The target was a bacterial four-helix bundle protein. Its site for the antibody Fv studied here comprised a short loop, the helical stretches on either side of it, and an arginine from another helix. All structures and effects on binding described below were inferred by computation, and none was observed experimentally.

Target sequence: MKIQSYKDLIVWQKSMRLVTAVFELTSRFPQSELYGITSQMRRAAVSVPSNIAEASGRRSAKEYRQFYAISYGSVLELETQLLISQKLNFGDIHKYKDIYSLLIEVSKMLHVMTFDLRNKGLTTKHYDLSPKI

Starting Fv: VH: DVQLQESGPSLVKPSQTLSLTCSVTGDSIDGGFGSWIRKFPGNRLEYMGFVFLLLSPLYNPSLKSRISITRDTSKNQYYLDLNSVTTEDTATYYCANGDDEYWGQGTLVTVSA VL: DIVLTQSPATLSVTPGNSVSLSCRASQSIGDSLHWYQQKSHESPRLLIKYASQLLSGIPSRFSGSGSGTDFTLSINSVETEDFGMYFCQQTQRFPVTFGGGTKLEIK

Residues are numbered sequentially along each chain, without an antibody numbering scheme. In the starting model, the light chain met target Arg28 and the stretch from Asn89 to Lys95, while the heavy chain covered target Leu83, Ile93, His94, Lys97 and Tyr100. Heavy Asp99 lay near the like-charged target Asp98. Each trial was compared with the parent, the best design up to that point.

## Trial 1: Light Y50G

Light Tyr50, in CDR-L2, hydrogen-bonded to target Asp92 and lay against both that residue and Lys95. Its mutation to glycine was a predicted loss. The variant could not be placed reliably on the target, so its contacts were unknown, but glycine offers neither a hydroxyl for the carboxylate nor a ring for the lysine.

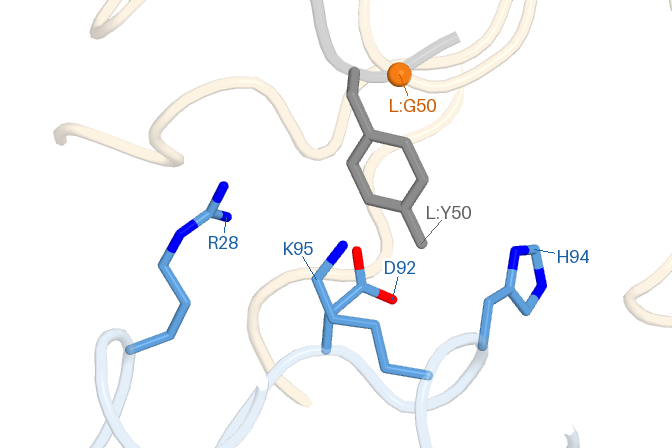
Light Y50G is shown near target Asp92 and Lys95, with the old side chain in gray, the new residue in orange and target residues in blue. The close-ups each come from a single predicted structure, whose polar contacts are dashed; the text goes by what most predictions agree on, which may be fewer bonds.

## Trial 2: Light S32H + F94L

Light Ser32, in CDR-L1, hydrogen-bonded to target Asp92. Light Phe94, in CDR-L3, touched target Ile93 and made a backbone hydrogen bond to Asn89. With both mutated, computed binding went down sharply, and no dependable pose emerged. Histidine may have crowded Asp92, or leucine may have covered Ile93 less well; the effects could not be separated.

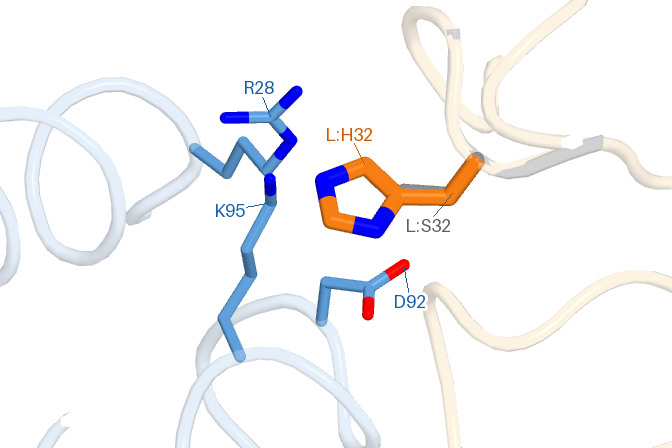
Light S32H is shown near target Arg28, Asp92 and Lys95, with the variant superimposed on the parent's pose.

## Trial 3: Heavy F52E + L53F

In CDR-H2, heavy Phe52 rested against target Lys97 and Tyr100, and heavy Leu53 also met Tyr100. The double mutant ranked lower. Glu52 retained only Tyr100, while Phe53 touched Ile104 instead. Heavy Asp30 gained a salt bridge to target Lys108 and heavy Leu54 reached Glu79 and Tyr100, but heavy Phe33 lost His94. A charge in this largely nonpolar patch may have been costly, although the bulkier Phe53 could also have disturbed the fit.

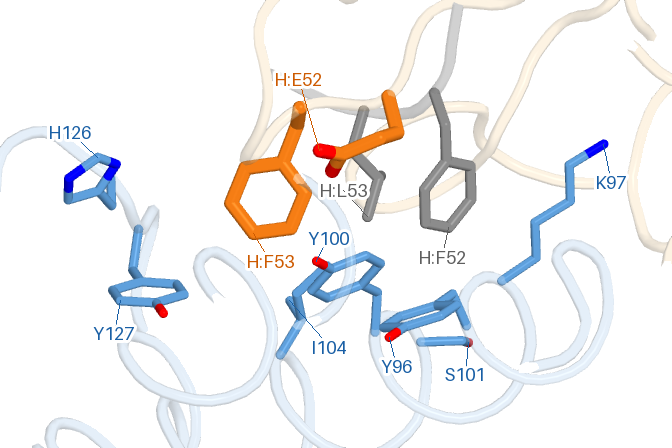
Heavy F52E + L53F is shown beside target Lys97, Tyr100 and Ile104.

## Trial 4: Heavy F52L

Heavy Phe52, the contact for target Lys97 and Tyr100, was changed alone to leucine. Computed binding went up, and the variant became the parent. Leu52 kept the contact with Tyr100 but not that with Lys97. The contacts did not explain the gain, though a smaller side chain that was still nonpolar may have sat more easily against the helix.

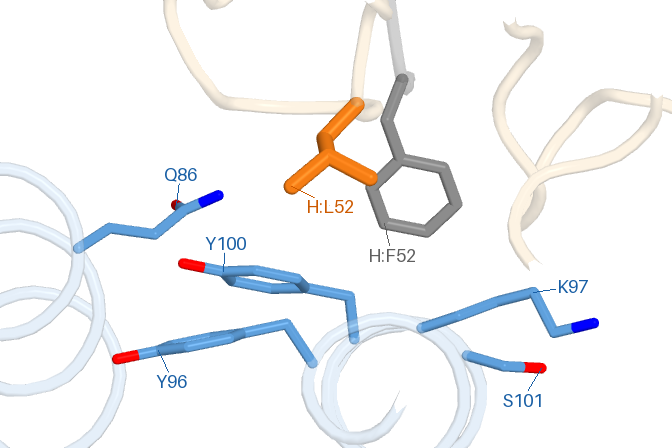
Heavy F52L is shown near target Tyr96, Lys97 and Tyr100.

## Trial 5: Heavy D30H

Heavy Asp30, in CDR-H1, only grazed target Ile104. Histidine left predicted binding essentially unchanged and was not retained. It made no persistent contact with the target, as might be expected at the rim of an interface.

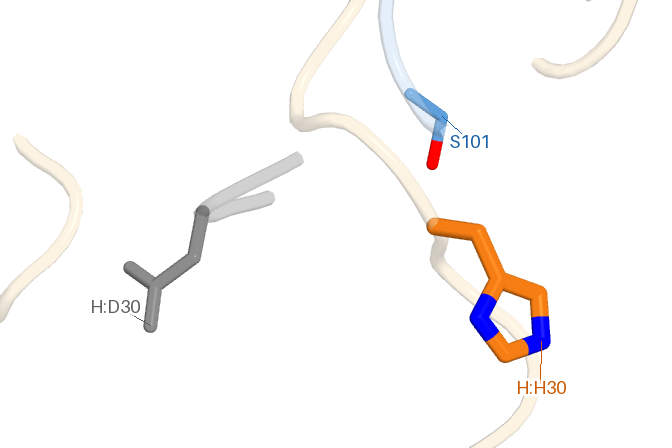
Heavy D30H is shown near target Ser101, with the parent superimposed on the new pose.

## Trial 6: Light H34T

Light His34, in CDR-L1, made marginal contact with target His94. The threonine variant ranked level with the parent, which was kept. The shorter side chain had no lasting contact with the target, suggesting that the original touch contributed little.

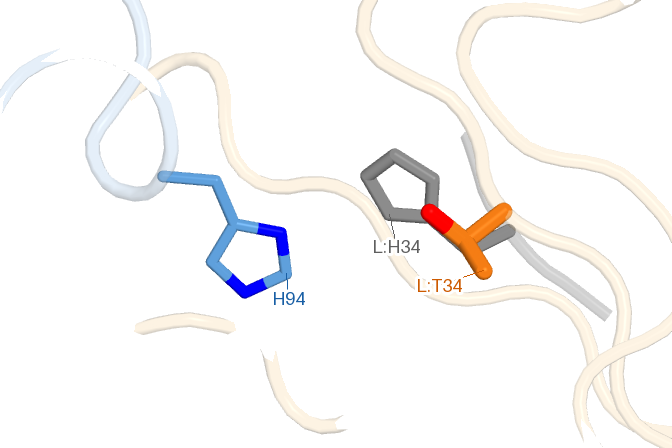
Light H34T is shown near target His94.

## Trial 7: Light Y50W

Tryptophan replaced light Tyr50, which hydrogen-bonded to target Asp92 and leaned on Lys95. The mutation was expected to hurt binding. Trp50 touched Asp92, Lys95 and additionally His94, but the hydrogen bond was gone. A larger aromatic surface apparently could not substitute for a well-placed hydroxyl.

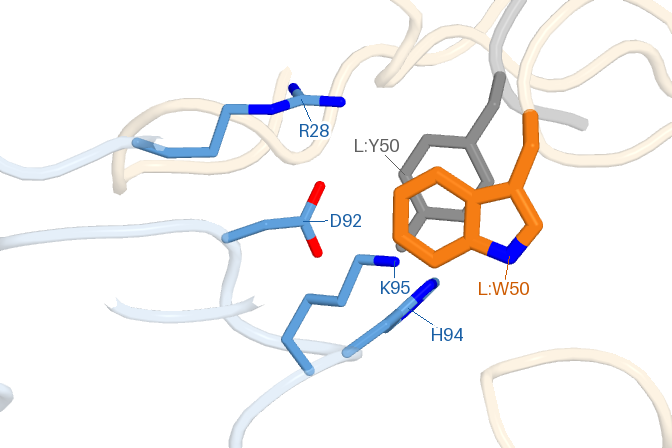
Light Y50W is shown beside target Asp92, His94 and Lys95.

## Trial 8: Heavy D30Y + D100H

Heavy Asp30 brushed target Ile104, whereas heavy Asp100, in CDR-H3, lay against target His94 and hydrogen-bonded to it. Mutating both made no appreciable difference to computed binding, and neither change was kept. Tyr30 made fuller contact with Ile104, and His100 stayed against His94 without the hydrogen bond. Either both changes mattered little or they offset each other.

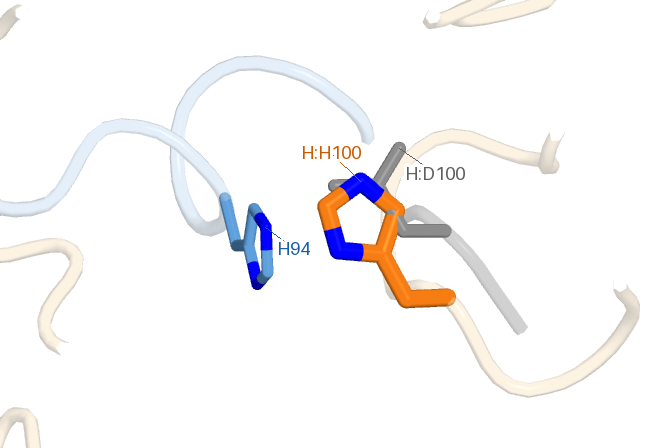
Heavy D100H is shown beside target His94.

## Trial 9: Heavy L53S + light Y50N

In this parent, heavy Leu53 lay against target Ile104, and light Tyr50 still engaged Asp92 and Lys95. The pair of mutations gave a predicted loss. Ser53 scarcely reached Ile104, and Asn50 kept only a faint contact with Lys95, although light Gln92 gained a hydrogen bond to target Arg28. Asparagine was probably too short to reach Asp92, consistent with the other losses at light position 50, but the serine's share was unresolved.

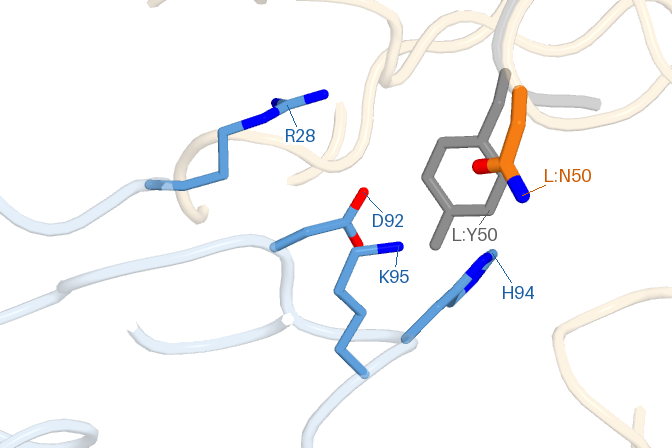
Light Y50N is shown near target Asp92 and Lys95.

## Trial 10: Light G30Y

Light Gly30, in CDR-L1, had no regular contact with the target. Tyrosine at this position was expected to help binding and was carried into the next parent. It settled against target Arg28, already the salt-bridge partner of light Asp31. Aromatic rings pair well with arginine's flat, charged group, and the added surface plausibly accounted for the gain.

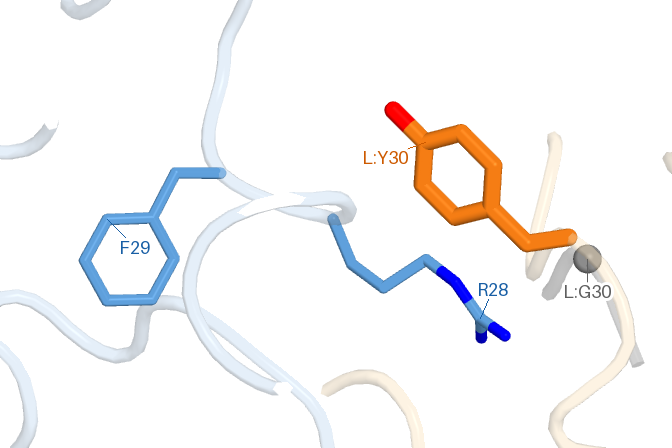
Light G30Y is shown beside target Arg28 and Phe29.

## Trial 11: Light Y30Q

Light Tyr30, now resting on target Arg28, was mutated to glutamine. This variant ranked lower, so tyrosine stayed. Gln30 still touched Arg28 and added a hydrogen bond to its backbone. Light Tyr50 also reached Arg28, while heavy Phe33 lost target Ile93. The ring seemed to be worth more than an exposed hydrogen bond, for which water competes.

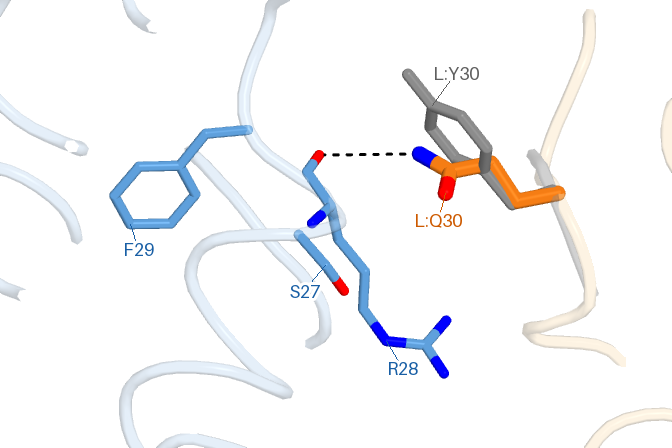
Light Y30Q is shown beside target Ser27, Arg28 and Phe29.

## Trial 12: Light V96A

Light Val96, in CDR-L3, lay at the fringe of target Ile93. Trimming it to alanine had a neutral predicted effect, and valine was kept. Ala96 made similarly slight contact, so the extra methyl groups probably added little in this parent.

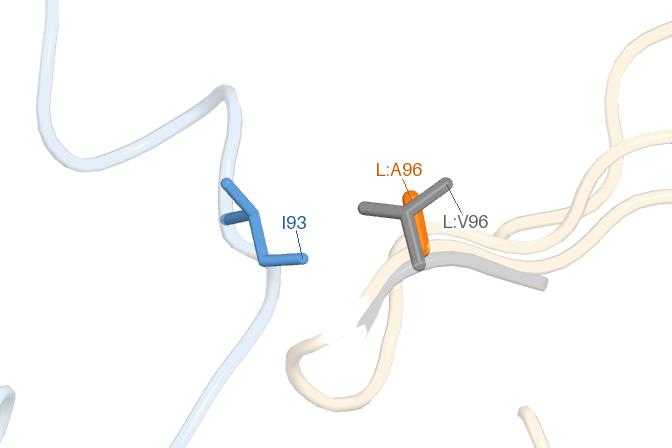
Light V96A is shown near target Ile93.

## Trial 13: Heavy L53M

Heavy Leu53 now touched both target Tyr100 and Ile104. With methionine, computed binding held about steady, and the parent was unchanged. Met53 kept those contacts and reached Ser101, but heavy Leu55 lost target Leu83. The flexible side chain appeared to redistribute contact without improving it.

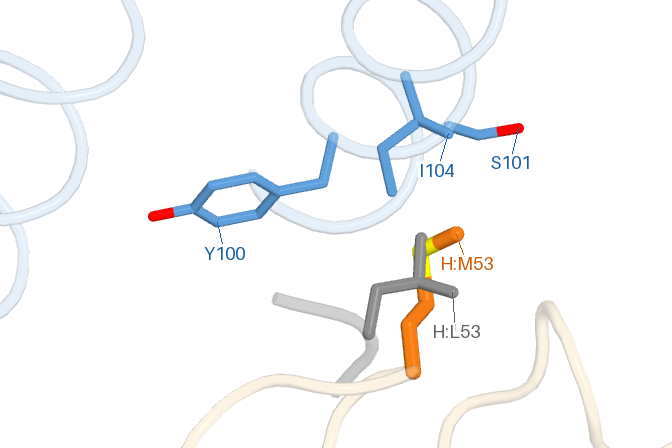
Heavy L53M is shown beside target Tyr100, Ser101 and Ile104.

## Trial 14: Heavy L53S + D99A

Heavy Leu53 contacted target Tyr100 and Ile104, and heavy Asp99, in CDR-H3, lay against His94. Together the mutations produced a predicted gain, and both were adopted. Ser53 only skimmed Ile104, Ala99 touched both His94 and Lys97, and light Val96 closed in on Ile93. Removing the carboxylate may have relieved the repulsion from target Asp98 suggested by the starting model. Neither mutation was tested alone, however, so neither could be given the credit.

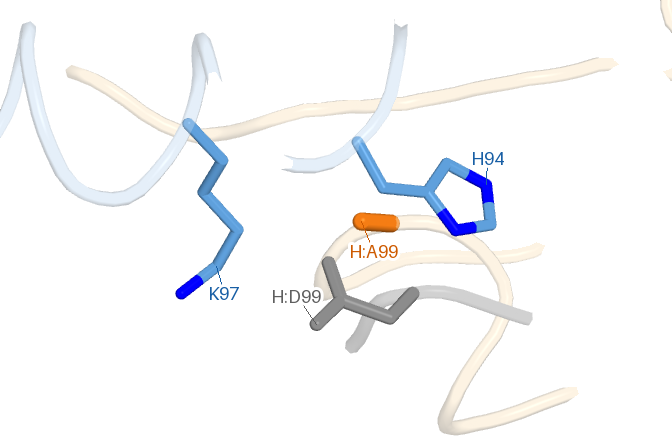
Heavy D99A is shown beside target His94 and Lys97.

## The final design and the preferences of the site

The best design carried heavy F52L + L53S + D99A and light G30Y. It ranked far above the starting Fv in predicted binding, and its interface was modelled with confidence.

Final Fv: VH: DVQLQESGPSLVKPSQTLSLTCSVTGDSIDGGFGSWIRKFPGNRLEYMGFVLSLLSPLYNPSLKSRISITRDTSKNQYYLDLNSVTTEDTATYYCANGADEYWGQGTLVTVSA VL: DIVLTQSPATLSVTPGNSVSLSCRASQSIYDSLHWYQQKSHESPRLLIKYASQLLSGIPSRFSGSGSGTDFTLSINSVETEDFGMYFCQQTQRFPVTFGGGTKLEIK

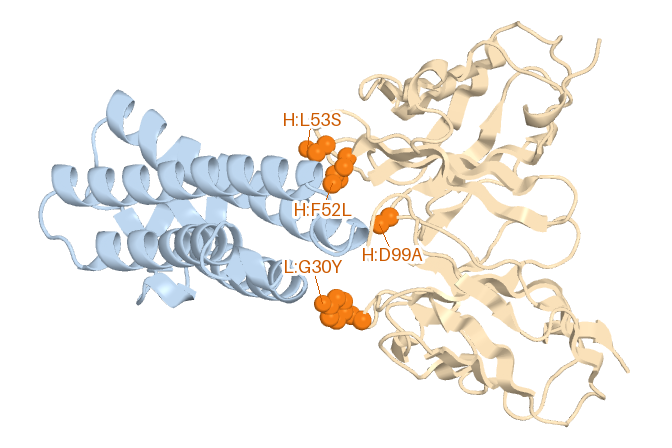
The final complex is shown with the target in pale blue, the binder in pale orange and the side chains that differ from the start as orange spheres.

The predictions favored a binder that surrounded target Asp92 with hydrogen-bonding partners, here light Ser32, Tyr50 and Thr91, while light Thr91 and Phe94 made backbone hydrogen bonds to Ile93 and Asn89. Target Ile93 was covered by nonpolar side chains, namely heavy Phe33 and Phe50 and light Phe94 and Val96. At target Arg28, the preferred arrangement was an aromatic ring at light position 30 beside the salt bridge from light Asp31.

Along target Tyr96, Lys97 and Tyr100, leucine was favored over phenylalanine at heavy position 52, with heavy Leu55 bridging Tyr100 and Leu83. Small, uncharged residues at heavy positions 53 and 99 were favored as a pair, with Ala99 against target His94 and Lys97. Heavy position 30 and light positions 34 and 96 tolerated the substitutions tried.

The predictions argued against replacing light Tyr50 with glycine or tryptophan, exchanging the ring at light position 30 for glutamine, or introducing the combinations light S32H + F94L, heavy F52E + L53F and heavy L53S + light Y50N. Added contacts alone did not ensure better predicted binding, particularly when they came at the expense of a hydrogen bond to target Asp92.